A helix that runs out into a loop, with acidic and basic side chains scattered among small nonpolar ones, poses an awkward problem for an antibody. Any polar group that the binder covers loses its water, and that cost has to be repaid by hydrogen bonds, ion pairs or close packing. Here such a site lies on a tautomerase family protein from an Acidobacteriota bacterium, and the binder is an antibody Fv.

Target sequence: MPLVKLYLRKGKSPEYVRSVADAVHEALVAAANVPADDRFQIIQQLEDDRLIAHPTYGGVNRSRDLIMVEITLNSGRTVEIKKNLYAEIVSRMGRAADVRPDDVLISLVEVSKENWSFGGGRATYAG

Starting Fv: VH: QVQLVQSGAEVKKPGASVKVSCKAFGYTFTSSRIHWVRQAPGQGLEWVGNILPANGKTNYAQKFQGRVTMTRDTSISTAYMELSRLRSDDTAVYYCARGNIETGSLDIWGQGTMVTVSS VL: DIQMTQSPSSVSASVGDRVTIACRASESILKYLNWYQQRPGKAPQLLIYAASNLQSGVPSRFSGSGSGTDFTLTINSLQPEDFATYYCQQGFRFTLTFGGGTKLEIK

In silico complex, binder last:
Amino acid sequence: MPLVKLYLRKGKSPEYVRSVADAVHEALVAAANVPADDRFQIIQQLEDDRLIAHPTYGGVNRSRDLIMVEITLNSGRTVEIKKNLYAEIVSRMGRAADVRPDDVLISLVEVSKENWSFGGGRATYAG
Amino acid sequence: QVQLVQSGAEVKKPGASVKVSCKAFGYTFTSSRIHWVRQAPGQGLEWVGNILPANGKTNYAQKFQGRVTMTRDTSISTAYMELSRLRSDDTAVYYCARGNIETGSLDIWGQGTMVTVSS
Amino acid sequence: DIQMTQSPSSVSASVGDRVTIACRASESILKYLNWYQQRPGKAPQLLIYAASNLQSGVPSRFSGSGSGTDFTLTINSLQPEDFATYYCQQGFRFTLTFGGGTKLEIK
């Protein structure tokens, strides 16, 4: 069960935001074996002083259209699966919303199963 | 039936402009990109650009940047490509095609519009 | 831009032959490689999408394979209507590129 956080700057239409969010979910389905209805997302459109990014870090030229994507998911996926996931996200965002590849910054946060509680204060996978 | 129907052949002089139309039938026009692809006589396929009809955003191949304009009229489900400052090497058949967002494929093609640029 | 290289540029074959056409991308495009058939005087038609999936109505003698950078189109048991030009195309980016084409001629 992945938890997705999307951070982008204010000024995008609701349609754009939906397209970007859908692209991430569909990439997780296609590349990371996530069930199609297994979707949890937090989307924040931020003022410029609340989303700060180095414009050229790592040799990547970032524009004002930068999208930061944070995905928390269970550990155990291979490096090859992760590489394919990053490529799928970028490819889908490009086709759906014209997002430049260099404007997509992705961070995976892998956790063990006992680090989830789906409700009731229970350790859902450990209990 | 899903189809794309293009305007008729054009003959133009060098330096002129041409505007080709592409009318969509049988599907939701705003849901898919319209791509334009040209083919000079005896040559291969060359992508010119696309437009997303829902918002009018365009992408052009670098070669055509500054000479091509793609527009649409959603009320009549029609896309347009205008190419300006024509030269003889712009002589080609110009196709419109519907893009598939999941695969990046072009699954429905118009019949093509012959544009001849002669001095 | 992602460069698409097709080989061969032409091939002569007989009805009933098996033909293989290659397409190489300058960088990984995952599975986002599409194939088109163009008969003389006609618009191209989508044949295979996403490397290996047949478009509706395409005969099963056509197949596609590959991922990443190297892809092939195979035609088993050529028929008279298969003599045409074939193009590959990457759909990985929102800006598309085509291979140079492969003309399949009757021997």
């Amino acid at each position: 069960m992945p938890l997705v956080k999307l951070y982008l700057r204010k000024g995008k239409s609701p349609e754009y935001v939906r397209s970007v969010a859908d692209a991430v979910h569909e990439a997780l389905v296609a590349a990371a074996n996530v069930p199609a209805d297994d979707r949890f997302q937090i989307i924040q459109q931020l003022e410029d002083d609340r989303l700060i990014a180095h414009p050229t870090y790592g040799g990547v030229n970032r524009s004002r259209d930068l999208i930061m994507v944070e995905i928390t998911l269970n550990s155990g996926r291979t490096v090859e699966i992760k590489k394919n996931l990053y490529a799928e996200i970028v490819s889908r965002m490009g086709r759906a919303a014209d997002v430049r590849p260099d404007d997509v910054l992705i961070s995976l946060v892998e956790v063990s199963k006992e680090n989830w509680s789906f409700g009731g204060g229970r350790a859902t996978y450990a209990g | 039936q899903v189809q794309l129907v293009q305007s008729g052949a054009e003959v133009k002089k060098p330096g002129a402009s041409v505007k080709v139309s592409c009318k969509a039938f049988g599907y939701t026009f705003t849901s898919s990109r319209i791509h334009w692809v040209r083919q000079a006589p005896g040559q291969g396929l060359e992508w010119v650009g696309n437009i997303l009809p829902a918002n009018g955003k365009t992408n052009y191949a670098q070669k055509f940047q500054g000479r091509v304009t793609m527009t649409r009229d959603t009320s009549i489900s029609t896309a347009y490509m205008e190419l300006s400052r024509l030269r003889s090497d712009d002589t080609a058949v110009y196709y419109c095609a519907r893009g598939n967002i999941e695969t990046g494929s072009l699954d429905i093609w118009g019949q093509g519009t012959m544009v001849t640029v002669s001095s | 831009d992602i460069q698409m290289t097709q080989s061969p540029s032409s091939v002569s074959a007989s009805v009933g032959d098996r033909v293989t056409i290659a397409c190489r991308a300058s960088e990984s495009i995952l599975k986002y490689l599409n194939w088109y058939q163009q008969r003389p005087g006609k618009a191209p038609q989508l044949l295979i999408y996403a490397a290996s999936n047949l478009q509706s109505g395409v005969p099963s003698r056509f197949s596609g394979s590959g991922s990443g950078t190297d892809f092939t189109l195979t035609i088993n048991s050529l028929q008279p209507e298969d003599f045409a030009t074939y193009y590959c195309q990457q759909g990985f980016r929102f800006t598309l590129t085509f291979g140079g084409g492969t003309k399949l001629e009757i021997k």

Binder residues are marked HC for the heavy chain or LC for the light chain, and are numbered sequentially along each chain rather than by an antibody convention. Unmarked residues belong to the target. Every structure, and every gain, loss or tie in binding, is computed rather than measured. Each variant is made from the running best and compared with it, beginning with the starting Fv.

HC K57T is flagged as probably binding more loosely than the running best. The mutation replaces a long, positively charged side chain in CDR-H2 with a short, neutral one. Neither the starting Fv nor this variant can be placed reliably on the target, so no particular contact explains the loss.

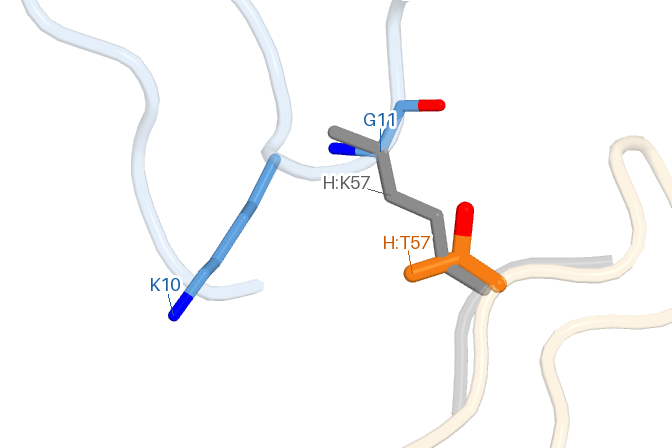
HC K57T near target K10 and G11, with the old binder laid onto the new pose, the old side chain in gray, the new one in orange and target residues in blue. Each close-up shows one of several predicted models, with close polar atoms joined by dashes; a bond that most other predictions lack is treated as absent in the text.

For LC F92Y, the predicted verdict on binding is unfavorable. Tyrosine keeps the aromatic ring at this CDR-L3 position and adds a hydroxyl. A hydroxyl can be costly to bury without a partner, but the binding geometry is too uncertain to show whether that happens here.

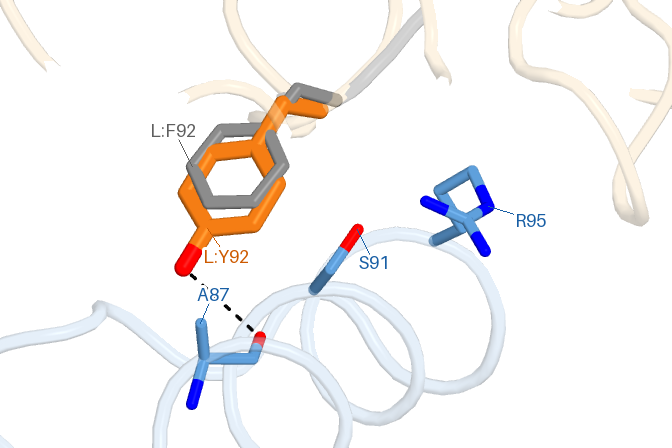
LC F92Y with target A87, S91 and R95.

Against the target, LC L30S makes for a worse predicted binder. A small polar side chain takes the place of a branched hydrocarbon in CDR-L1. Lost nonpolar surface is a possible cause, although neither form has a dependable pose to support the idea.

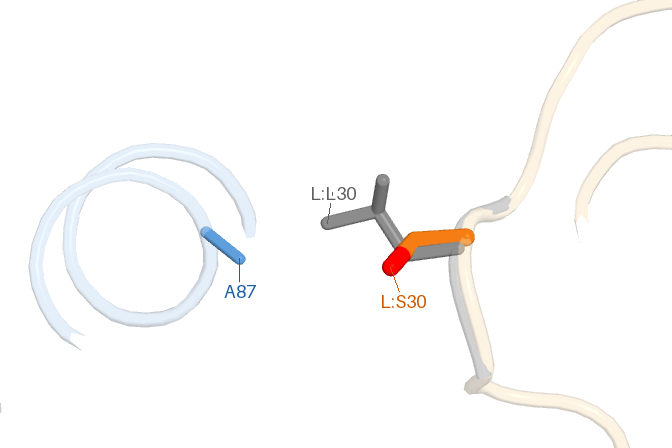
LC L30S beside target A87, with the old binder laid onto the new pose.

The HC R33N form is expected to perform worse against the target than the running best. Asparagine can still form hydrogen bonds from CDR-H1, but it lacks the reach and charge of arginine. The partners of both side chains are unresolved.

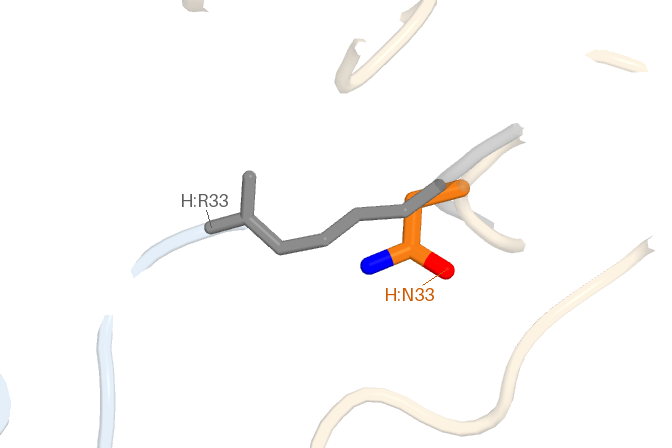
HC R33N, with the old binder laid onto the new pose and no target residue close enough to draw.

LC Y32F renders the Fv less potent in computed binding. This CDR-L1 mutation removes only the hydroxyl from the ring, which suggests that the group is useful, though no trustworthy structure of either complex shows how.

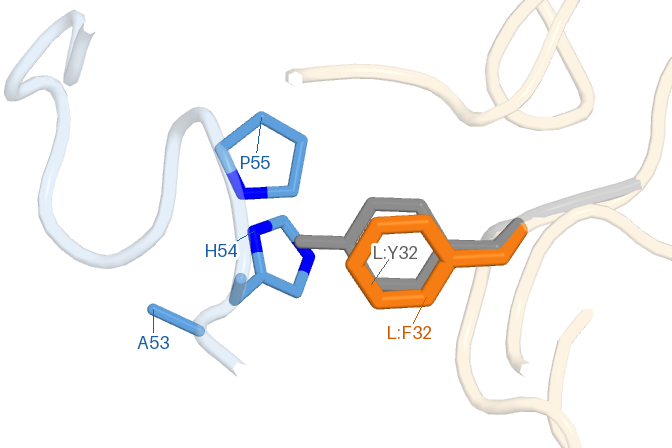
LC Y32F near target A53, H54 and P55, with the old binder laid onto the new pose.

The modelled grip of the LC G91E variant loosens. Glutamate brings bulk and negative charge to CDR-L3 and restricts a backbone that glycine leaves flexible. With the pose unsettled, these effects cannot be separated. The starting Fv remains the running best.

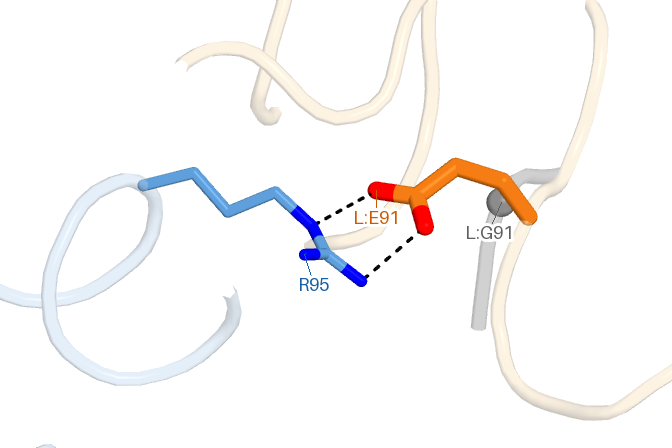
LC G91E beside target R95, with the old binder laid onto the new pose.

The pair HC E102T and LC Y32H is flagged as probably binding more tightly than the running best. Where the parent has no reliable placement, this variant has a defined one. HC T102, in CDR-H3, hydrogen-bonds through its backbone to R95. LC H32 rests against E88 and hydrogen-bonds to E88 and R95 on the target helix. Because the mutations arrive together, neither can be given the credit alone. Both are carried forward.

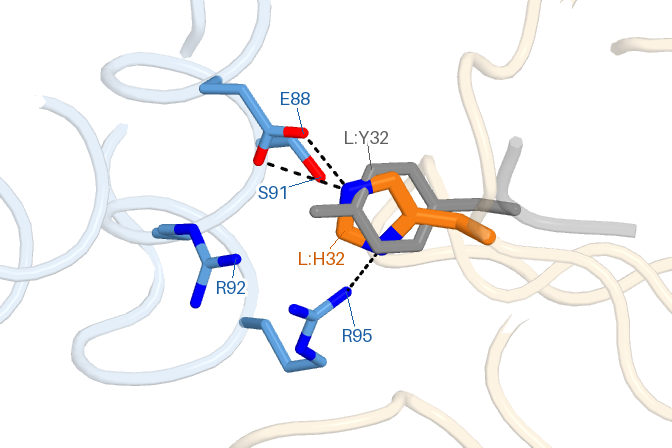
LC Y32H with target E88, S91, R92 and R95.

For HC L52R, the computed verdict is favorable. Leucine at this CDR-H2 position makes no lasting contact with the target, whereas arginine hydrogen-bonds to the backbone of A96. That residue lies near the C-terminal end of the helix, where free carbonyl groups generally welcome a positively charged donor, and this plausibly explains the gain. Elsewhere, LC L30 comes to lie against A87. The mutation is kept.

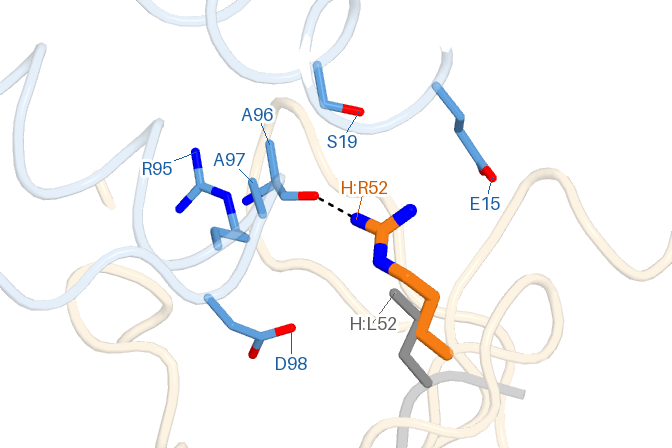
HC L52R with target E15, S19, R95, A96, A97 and D98.

Against the target, LC L30R makes for a far worse predicted binder. In the running best, the leucine nestles against N84, A87 and E88; with arginine, the Fv no longer has a credible pose. Since serine also fares worse in the starting background, this patch appears to prefer a medium-sized nonpolar side chain, despite the nearby acid.

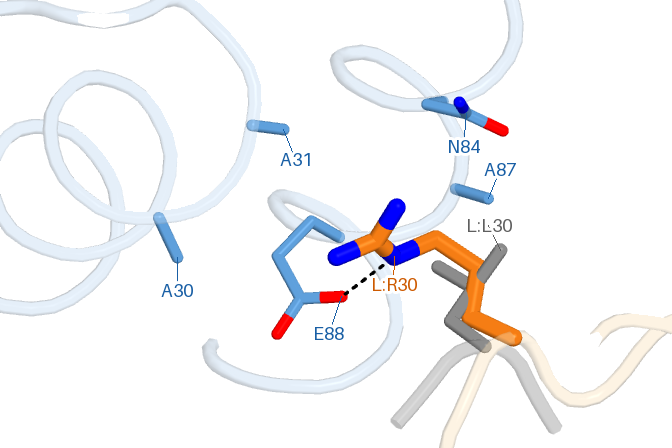
LC L30R with target A30, A31, N84, A87 and E88.

The LC H32Y form, which restores the starting residue, is predicted to perform better than the running best. Tyrosine retains the contacts of histidine with E88 and R95, adds a hydrogen bond to R92 and lies against R95. HC R33 and HC I101 also close onto R95, while LC K31 comes near the like charge of R92, a possible cost. The longer ring with its hydroxyl seems to span this charged face better, in keeping with the earlier loss for phenylalanine. This variant becomes the running best.

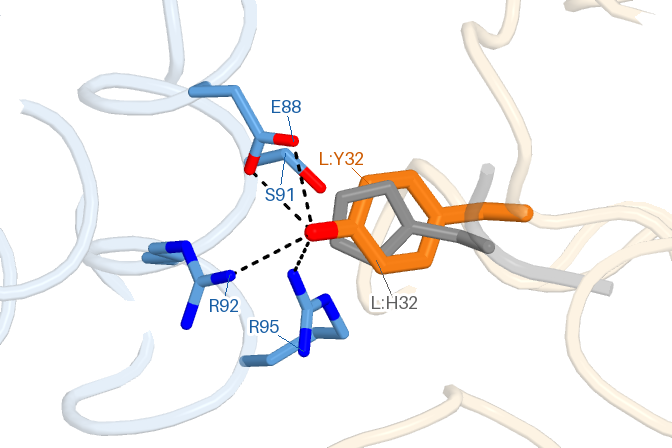
LC H32Y with target E88, S91, R92 and R95.

HC T103Y renders the Fv neither more nor less potent in predicted binding. Threonine and tyrosine alike only graze R95 from this CDR-H3 position, so the larger ring apparently finds little to engage. The packing of HC R33 against R95 is lost without an evident net penalty. The running best keeps its threonine.

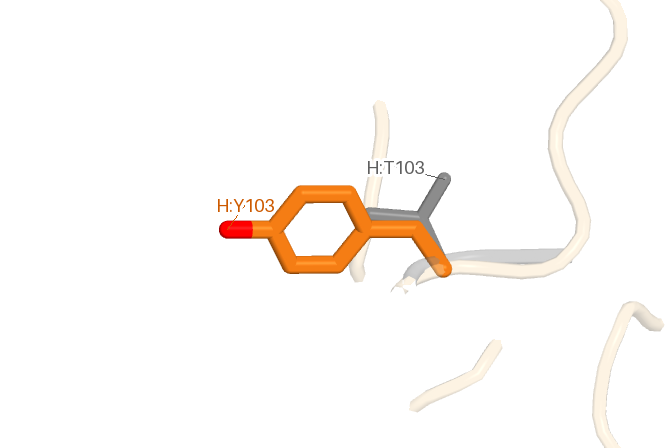
HC T103Y, with no target residue close enough to draw.

The computed grip of the LC F92V variant loosens. Phenylalanine covers A87 and S91 while its backbone hydrogen-bonds to S91. Valine preserves the backbone bond but loses the packing, probably because it is too short to reach across these small side chains. Size alone seems insufficient, given the earlier result for tyrosine, and phenylalanine stays.

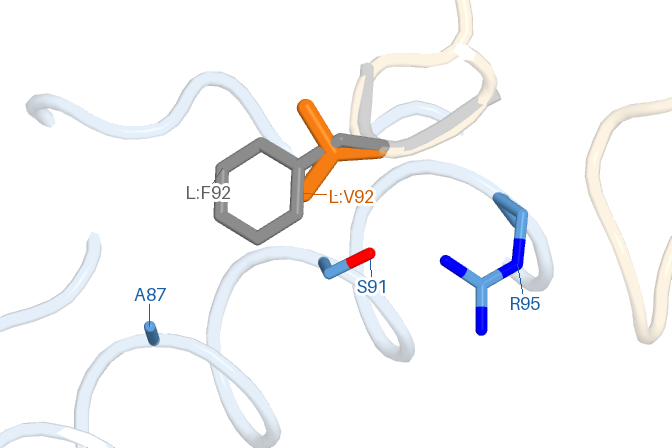
LC F92V with target A87, S91 and R95.

HC R52M is flagged as probably binding far more loosely than the running best. In this background, the arginine hydrogen-bonds to the backbone of R95 and A96 and forms a salt bridge with D98. Methionine, like leucine before it, holds no persistent contact. Length and flexibility apparently cannot substitute for charge and hydrogen-bond donors, and arginine is retained.

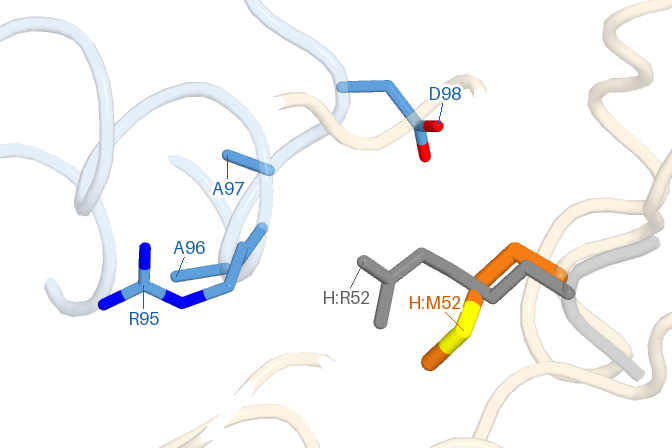
HC R52M with target R95, A96, A97 and D98.

For HC N100V, the predicted verdict is favorable. Neither side chain keeps in touch with the target from this CDR-H3 position, so the contacts do not explain the gain. The branched valine might help shape the loop that presents HC I101 and HC T102, but that is conjecture. The mutation is carried forward.

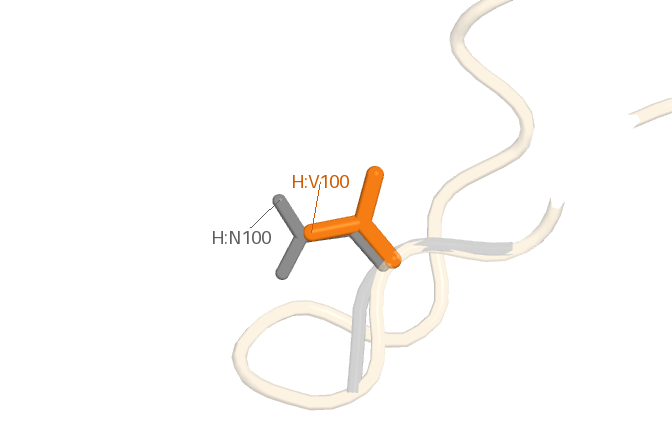
HC N100V, with no target residue close enough to draw.

The best variant overall carries HC L52R, HC N100V and HC E102T, with the light chain back at its starting sequence. It is predicted to bind far better than the starting Fv, and its interface is modelled with confidence.

Final Fv: VH: QVQLVQSGAEVKKPGASVKVSCKAFGYTFTSSRIHWVRQAPGQGLEWVGNIRPANGKTNYAQKFQGRVTMTRDTSISTAYMELSRLRSDDTAVYYCARGVITTGSLDIWGQGTMVTVSS VL: DIQMTQSPSSVSASVGDRVTIACRASESILKYLNWYQQRPGKAPQLLIYAASNLQSGVPSRFSGSGSGTDFTLTINSLQPEDFATYYCQQGFRFTLTFGGGTKLEIK

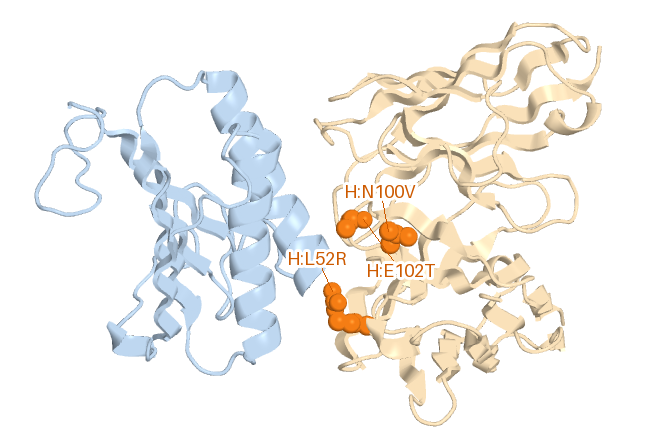
The whole final complex, with the target in pale blue, the binder in pale orange and the side chains that differ from the start as orange spheres.

The predictions favor a binder that meets the end of the helix with positively charged donors. HC R33 and HC R52 between them bond to the backbone from G94 to A96, and each pairs with D98, which HC K57 and HC N59 also contact. R95 is engaged by the backbone of HC I101 and HC T102 and by LC Y32, where a hydroxyl-bearing ring also reaches E88 and R92. Nonpolar side chains supply much of the remaining fit: LC L30 and LC F92 around A87, and LC F94, which is never varied, against the loop. Valine is preferred to asparagine at HC position 100, without steady target contact.

The predictions disfavor giving up the basic residues at HC positions 33, 52 and 57, placing serine or arginine at LC position 30, or putting glutamate at LC position 91. They also argue against shrinking or hydroxylating LC F92 and against removing the hydroxyl of LC Y32. Extra bulk at HC position 103, on the edge of the interface, brings no expected benefit.